# Designing a minibinder for a HAD family hydrolase

The target is a HAD family hydrolase from Bacillota.

Target sequence: MKKYRAIFFDWDGTAVVSRTASADKVIKPMIELLKQEIKLIIISGTTYENINGGLLHTLVPQEYLGNLYLGLGRGAYNYGFTGGEPVLMNCILPNAEEKILIHKITFSVHQYLLQKHNLNTDIVFSRPNYCKLDIMVDKNRKDKLFLQIDEISQAETLLKKHGLKNGLTDIINICKEIAHKYSINIDVTTDAKYVEIGISTKSDNVNYFMDKVIAANSITKEECCFFGDEFTYLTDDIRGSDAYMITNQTIDCDFFDVSSKPLKLPTNVNHIGGGTDKFIDFLSRQCKL

Starting binder sequence: MTEVETLRSYVERKAERIKRDDDEDNAPNLEYLEIFLDSLSDSDDPDMQEVVAEALSTIRRLR

A model of the two together, with the target as the first chain:
Amino acid sequence: MKKYRAIFFDWDGTAVVSRTASADKVIKPMIELLKQEIKLIIISGTTYENINGGLLHTLVPQEYLGNLYLGLGRGAYNYGFTGGEPVLMNCILPNAEEKILIHKITFSVHQYLLQKHNLNTDIVFSRPNYCKLDIMVDKNRKDKLFLQIDEISQAETLLKKHGLKNGLTDIINICKEIAHKYSINIDVTTDAKYVEIGISTKSDNVNYFMDKVIAANSITKEECCFFGDEFTYLTDDIRGSDAYMITNQTIDCDFFDVSSKPLKLPTNVNHIGGGTDKFIDFLSRQCKL
Amino acid sequence: MTEVETLRSYVERKAERIKRDDDEDNAPNLEYLEIFLDSLSDSDDPDMQEVVAEALSTIRRLR
Repeated sequence: MKKYRAIFFDWDGTAVVSRTASADKVIKPMIELLKQEIKLIIISGTTYENINGGLLHTLVPQEYLGNLYLGLGRGAYNYGFTGGEPVLMNCILPNAEEKILIHKITFSVHQYLLQKHNLNTDIVFSRPNYCKLDIMVDKNRKDKLFLQIDEISQAETLLKKHGLKNGLTDIINICKEIAHKYSINIDVTTDAKYVEIGISTKSDNVNYFMDKVIAANSITKEECCFFGDEFTYLTDDIRGSDAYMITNQTIDCDFFDVSSKPLKLPTNVNHIGGGTDKFIDFLSRQCKL
Repeated sequence: MTEVETLRSYVERKAERIKRDDDEDNAPNLEYLEIFLDSLSDSDDPDMQEVVAEALSTIRRLR
């Protein structure tokens, strides 16, 4: 087994089994790796307050926090630590006019789907650089606020019932067509239940850290690995959220999928399965190398 | 449905979901929704002006 000097990983569904699940199991090998000066970079679409209740850093001895980083908000925020406190190293945020345009685009998609397809949707406006369009309003994810594999077929069935013959592909194309009318460059992604409409992706987080942490510490791409549970394609043309960690800057790194039953993985992603337990086992093995 | 009817229906459903669900995201979601509604308030359409005013009143009572 290769010893890595940097480990990028998703949080919900990879490091912990749910949003409110304890970090007690994963934190132990994390602390040991941080002590060994291994860079640990969490990449997530959520906010700081949703990573172990905003308190993950309080579980790590202050002298080791300099090796922990968080790329959050679907590209919006990149954190490091100084003196035991989180420090915002970089952000990508819309200005006030761009924020309004993102809202208007998302609401126009809502109106189109309701008027043309009789499909109810809901909008989460509360994200800094994107809106979430909920296309499965009757599905409650409860505490597991990430892609459920059965949701892909459920979404495709629902959308086809409403006259969207190509399912999620039609939704993505509708979003892009409407966004084009507003003359703003929008990135549209989906996890089946939600369509994310905004100005950044997980690609922006990982590219930032490849430059500011990995290259800056003379870590090679072969010494980096990436873990996630959402590498699967949702359809032939729609990548899962963790696949956005694969960029021109990261393509030569190692990629590992812990999901149980992916549909189709990118060719450079190694399927290992086993979920959170497998990820924690990997970290524990790295501690001993 | 017209654009005005769609907005009214959306705000009514959203208010109902917020009252039903005690979600930590409700407060910031209401703040940004208010900003969006304010951006529509200079419409030339009197029906749109009326529904935006109704929606803002509803959202402000929930905050």

Every structure and binding effect described here is a computer prediction, not a measurement.

## The helices and their nonpolar contacts

Trial 1. How do the binder mutations L33N, I35V and F36L, all in helix 2, fare together?

Result: The calculation strongly disfavors them, and no reliable pose emerges. In the starting design, F36 lies against target H103, K104, F107 and F125, L33 meets F125, and I35 only grazes I100. Shrinking the aromatic ring and making L33 polar probably weakens this nonpolar cluster, though no mutation is tested alone.

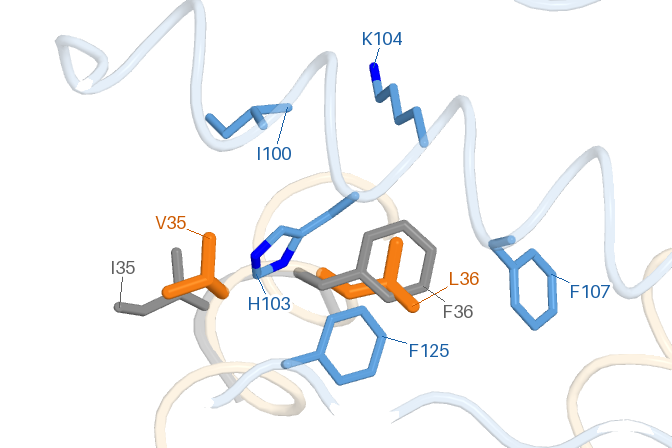
F36L and I35V near target I100, H103, K104, F107 and F125, with old side chains gray, new ones orange and target residues blue. Here and below, any dashes link polar atoms that lie close in one sampled model; only those that persist from model to model count as bonds in the text.

Trial 2. What does L40Q do in binder helix 2?

Result: It is disfavored. Leucine and glutamine both just brush target K104, so the contacts do not explain the loss. Leucine may help support the binder's own fold.

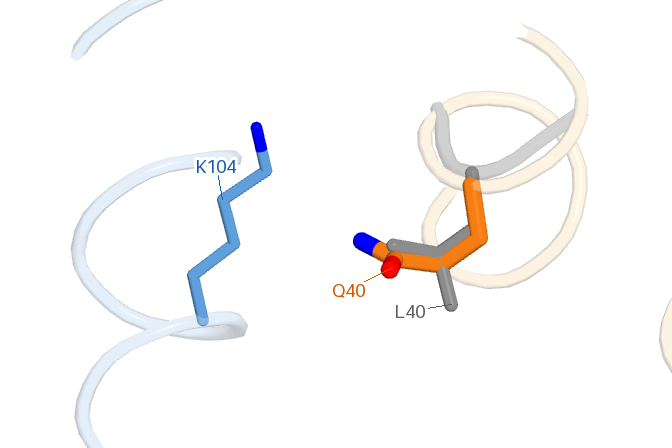
L40Q beside target K104.

Trial 3. How does the binder respond to L7R in helix 1 with Y32N and L33R in helix 2?

Result: The combination is heavily disfavored and cannot be placed with confidence. Originally, L7 rests on target F107, L33 on F125, and Y32 on K99, H103, F125 and S126. Replacing leucines with charged arginines plausibly spoils the nonpolar fit, but the three effects cannot be separated.

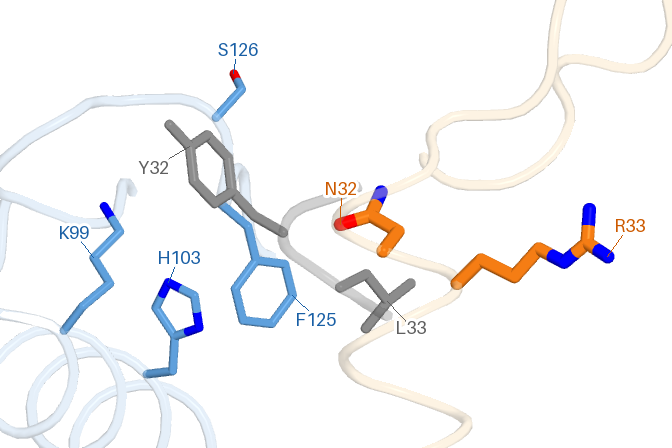
Y32N and L33R laid onto the earlier pose, with target K99, H103, F125 and S126.

## Charged side chains

Trial 4. What follows from R13L, K14M and R17M in binder helix 1?

Result: The calculation disfavors them by a wide margin and finds no dependable pose. Binder K14 and R17 normally form salt bridges with target D122, and K14 also hydrogen bonds to the I123 backbone, while R13 makes only glancing contact. Methionine cannot form salt bridges, which likely contributes to the loss.

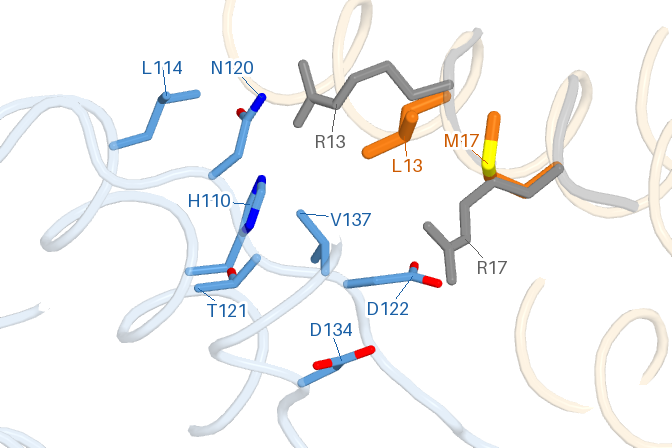
R17M and R13L laid onto the earlier pose, near target H110, N120, D122 and their neighbors.

Trial 5. How does D25R in binder helix 2 compare?

Result: This charge reversal is disfavored. The salt bridge to target R127 disappears, the new arginine sits near the positive target R19, and binder K14 stops packing against D122. This region appears to prefer an acidic partner.

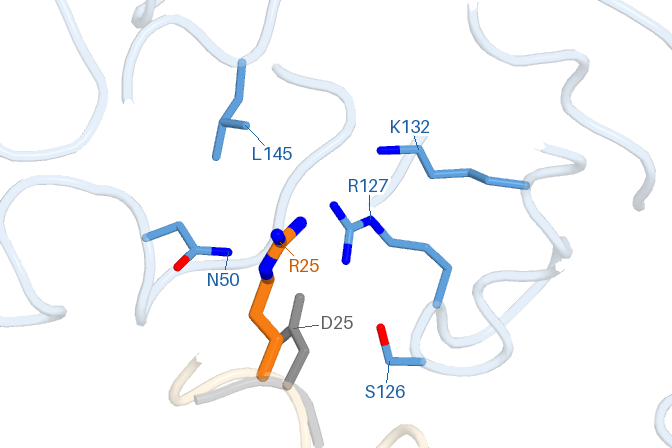
D25R with target N50, S126, R127, K132 and L145.

## Around the target's aromatic residues

Trial 6. What happens with L7S in binder helix 1?

Result: The calculation strongly disfavors it, leaving no trustworthy pose. Leucine covers target F107, and serine is presumably too small and polar to do so. As a single mutation, it shows how much the prediction depends on position 7.

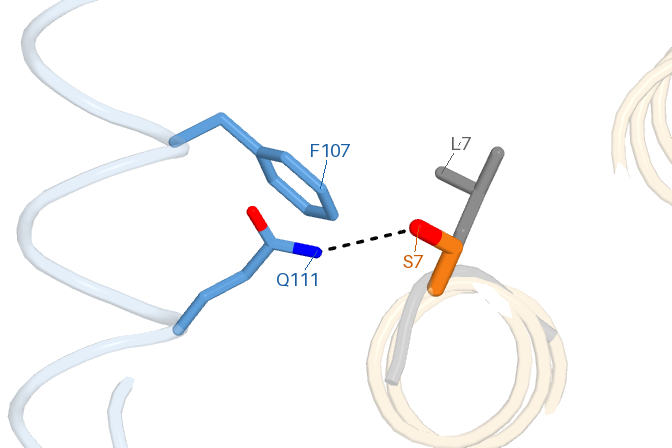
L7S beside target F107 and Q111.

Trial 7. How does Y10S fare in the same helix?

Result: It is disfavored. Tyrosine fits among target F107, H110, I123 and F125 and hydrogen bonds to D122 and the I123 backbone. Serine reaches only H110, through packing and a hydrogen bond. New contacts from binder E3, T6 and D25 apparently fail to compensate.

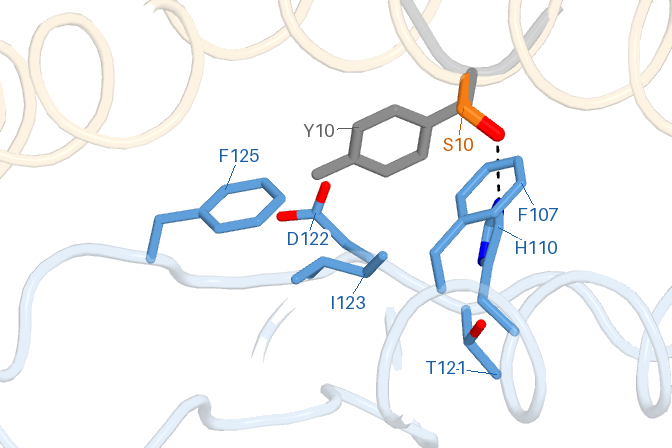
Y10S among target F107, H110, D122, I123 and F125.

Trial 8. What is the effect of Y32Q in binder helix 2?

Result: The calculation favors it, and Q32 is carried forward in the best design so far. Glutamine keeps tyrosine's contacts with target F125 and S126 but gives up K99 and H103. The contacts do not explain the gain, although a flexible polar side chain may suit this spot better than a bulky ring.

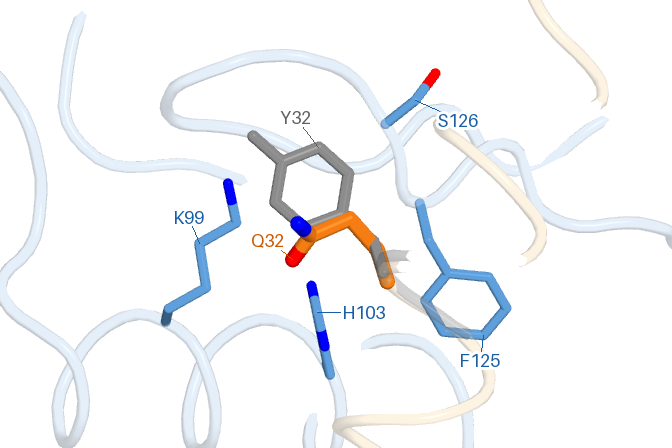
Y32Q with target K99, H103, F125 and S126.

## Polar contacts and their neighbors

Trial 9. What does R17K do in binder helix 1?

Result: The calculation is essentially indifferent, so R17 stays. In the best design so far, arginine packs against target D122 and forms salt bridges with D122 and D134. Lysine retains only the D122 bridge, while binder T6 and Q32 gain contacts. Keeping that charge pair may be enough.

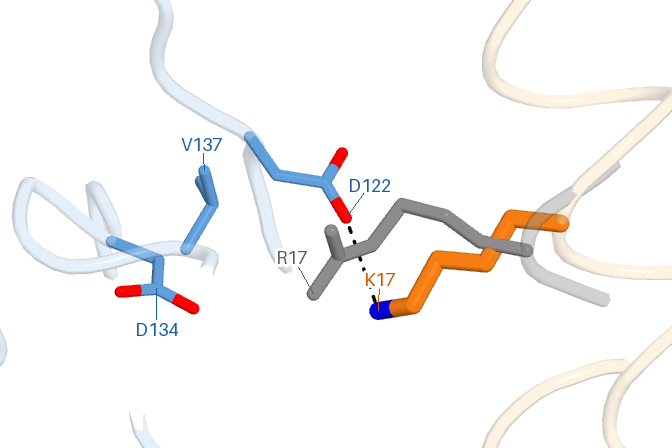
R17K near target D122, D134 and V137.

Trial 10. How do E3S and K14Y in binder helix 1 fare with the loop mutation E24D?

Result: They are sharply disfavored. Y14 leans on target F125, abandoning lysine's bonds to D122 and the I123 backbone, and binder Y10 loses its hydrogen bonds to the same residues. Position 3 still bonds to target Q111, and position 24 still skims N50. Disruption around D122 is the likeliest cause, despite a new salt bridge there from binder R13, but K14Y is not isolated.

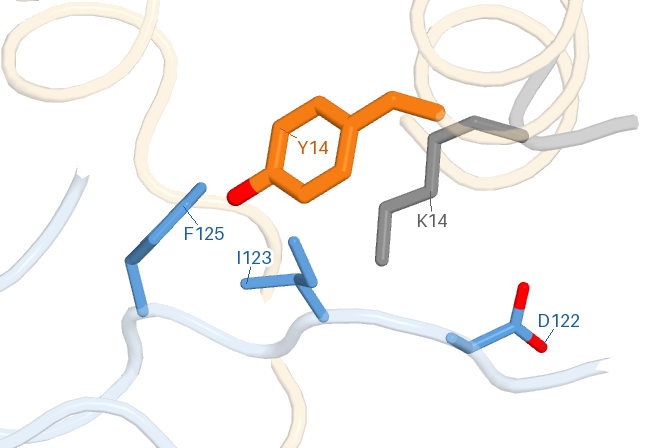
K14Y with target D122, I123 and F125.

Trial 11. What comes of I35E in binder helix 2?

Result: The calculation disfavors it strongly. Isoleucine hardly reaches target I100, whereas glutamate forms a salt bridge with K99. However, binder Y10 loses its hydrogen bond to target D122, and K14 no longer packs there. The new pairing may shift the binder at the expense of more valuable contacts.

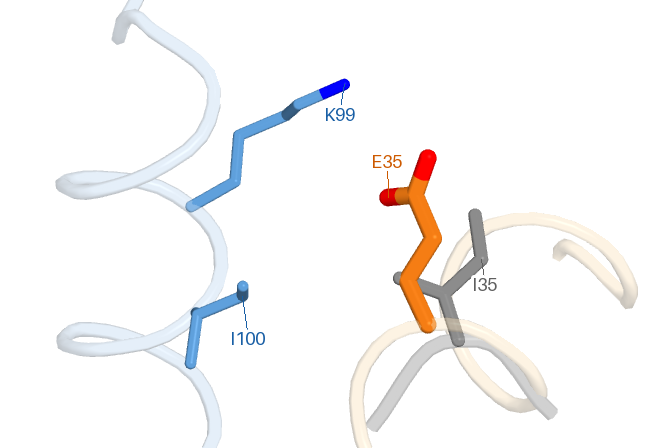
I35E beside target K99 and I100.

## Along both helices and the adjoining loop

Trial 12. How do T6V and L7M in binder helix 1 perform with D25E in helix 2?

Result: The set is favored, and all three join Q32 in the best design so far. V6 gives up threonine's hydrogen bond to target Q111 but packs against F107 and Q111 as well as L114 and Q115. M7 still covers F107, and E25 preserves the R127 salt bridge. Broader nonpolar contact at position 6 could explain the gain, though this trial cannot assign credit.

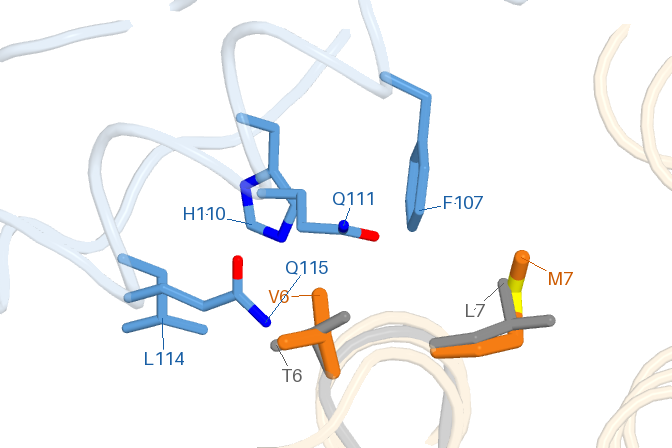
T6V and L7M with target F107, H110, Q111, L114 and Q115.

Trial 13. What does S39A do in binder helix 2?

Result: It is neither favored nor disfavored, and S39 remains. Both small side chains rest against target I100, suggesting that the hydroxyl contributes little.

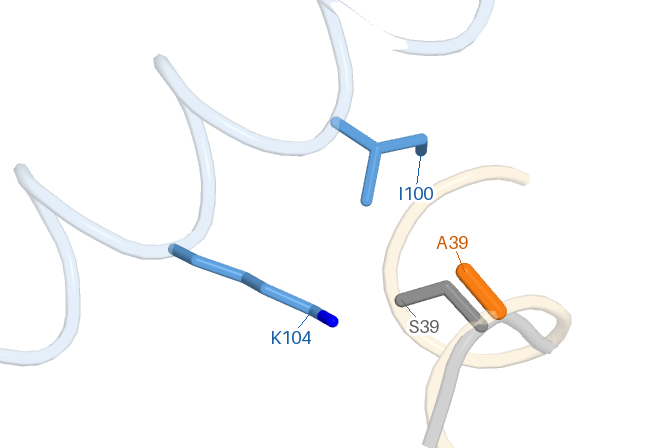
S39A near target I100 and K104.

Trial 14. How does Y10W in binder helix 1 fare with the loop mutations D42V and S43T?

Result: This combination is heavily disfavored. Tryptophan still meets target F107, H110, I123 and F125, but loses tyrosine's hydrogen bonds to D122 and the I123 backbone. Neither loop position holds a steady target contact before or after. The missing hydroxyl is a plausible cause, although the loop mutations could affect the fold.

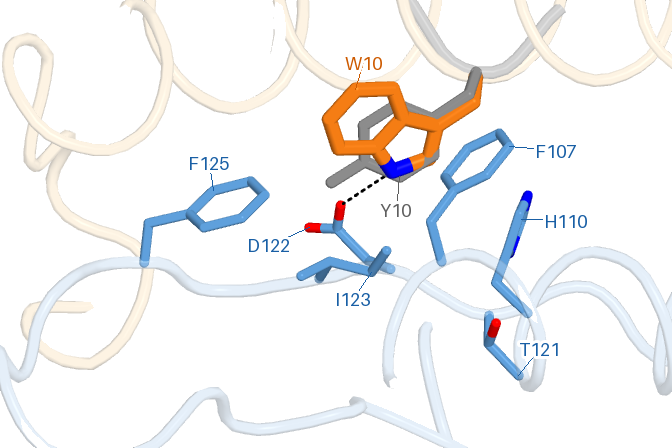
Y10W among target F107, H110, D122, I123 and F125.

Trial 15. What does S43T do on its own in the binder loop?

Result: The prediction hardly moves, so S43 is kept. Neither serine nor threonine makes lasting contact with the target. This points to Y10W, D42V or both as the source of the previous loss.

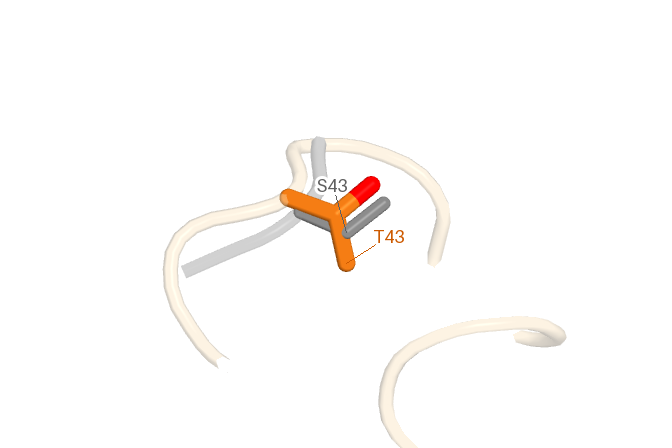
S43T, with no target residue close enough to be drawn.

Trial 16. What happens when M7L restores leucine in binder helix 1?

Result: The calculation has no real preference, and M7 stays. Either side chain covers target F107. The gain in trial 12 therefore probably comes from T6V, D25E or both.

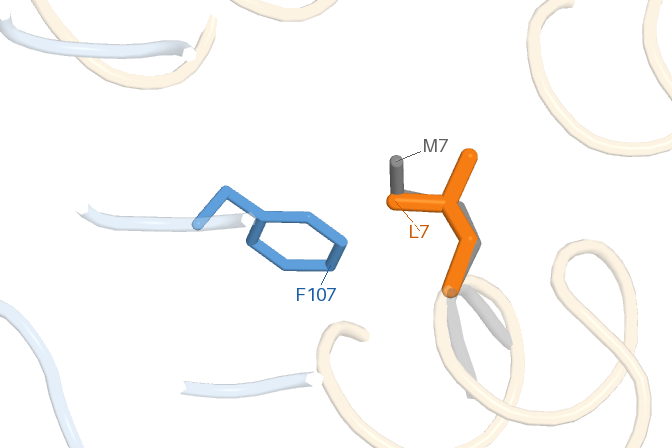
M7L beside target F107.

## What this target wants from a binder

The best design overall carries T6V, L7M, D25E and Y32Q. The calculation strongly favors it over the starting design and models its interface with confidence.

Final binder sequence: MTEVEVMRSYVERKAERIKRDDDEENAPNLEQLEIFLDSLSDSDDPDMQEVVAEALSTIRRLR

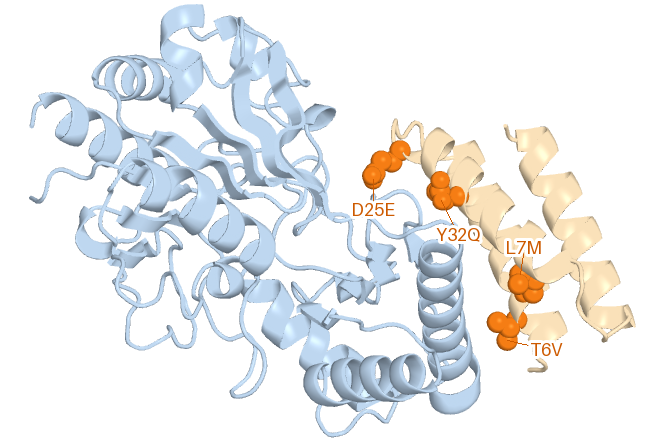
The final complex, with the target pale blue, the binder pale orange and side chains that differ from the start as orange spheres.

The predictions favor nonpolar coverage of target F107 and F125. Binder position 7 needs a sizable hydrophobic side chain, with leucine and methionine about equal. L33 and F36 appear worth keeping, although they are changed only in groups. Tyrosine suits position 10, probably because it combines ring packing with hydrogen bonds to target D122 and the I123 backbone.

Around this core, the predictions favor positive side chains facing target D122, with lysine at binder position 14 and arginine or lysine at 17, and an acidic residue at 25 facing target R127. Glutamine is preferred to tyrosine at binder position 32, valine fits at 6, and positions 39 and 43 tolerate conservative swaps.

The changes to avoid, by these predictions, are serine at binder position 7 or 10, arginine at 25, glutamine at 40, and combinations that strip the positive charge from 14. Glutamate at 35 is also disfavored, a reminder that a new salt bridge can come with a poorer predicted interface overall.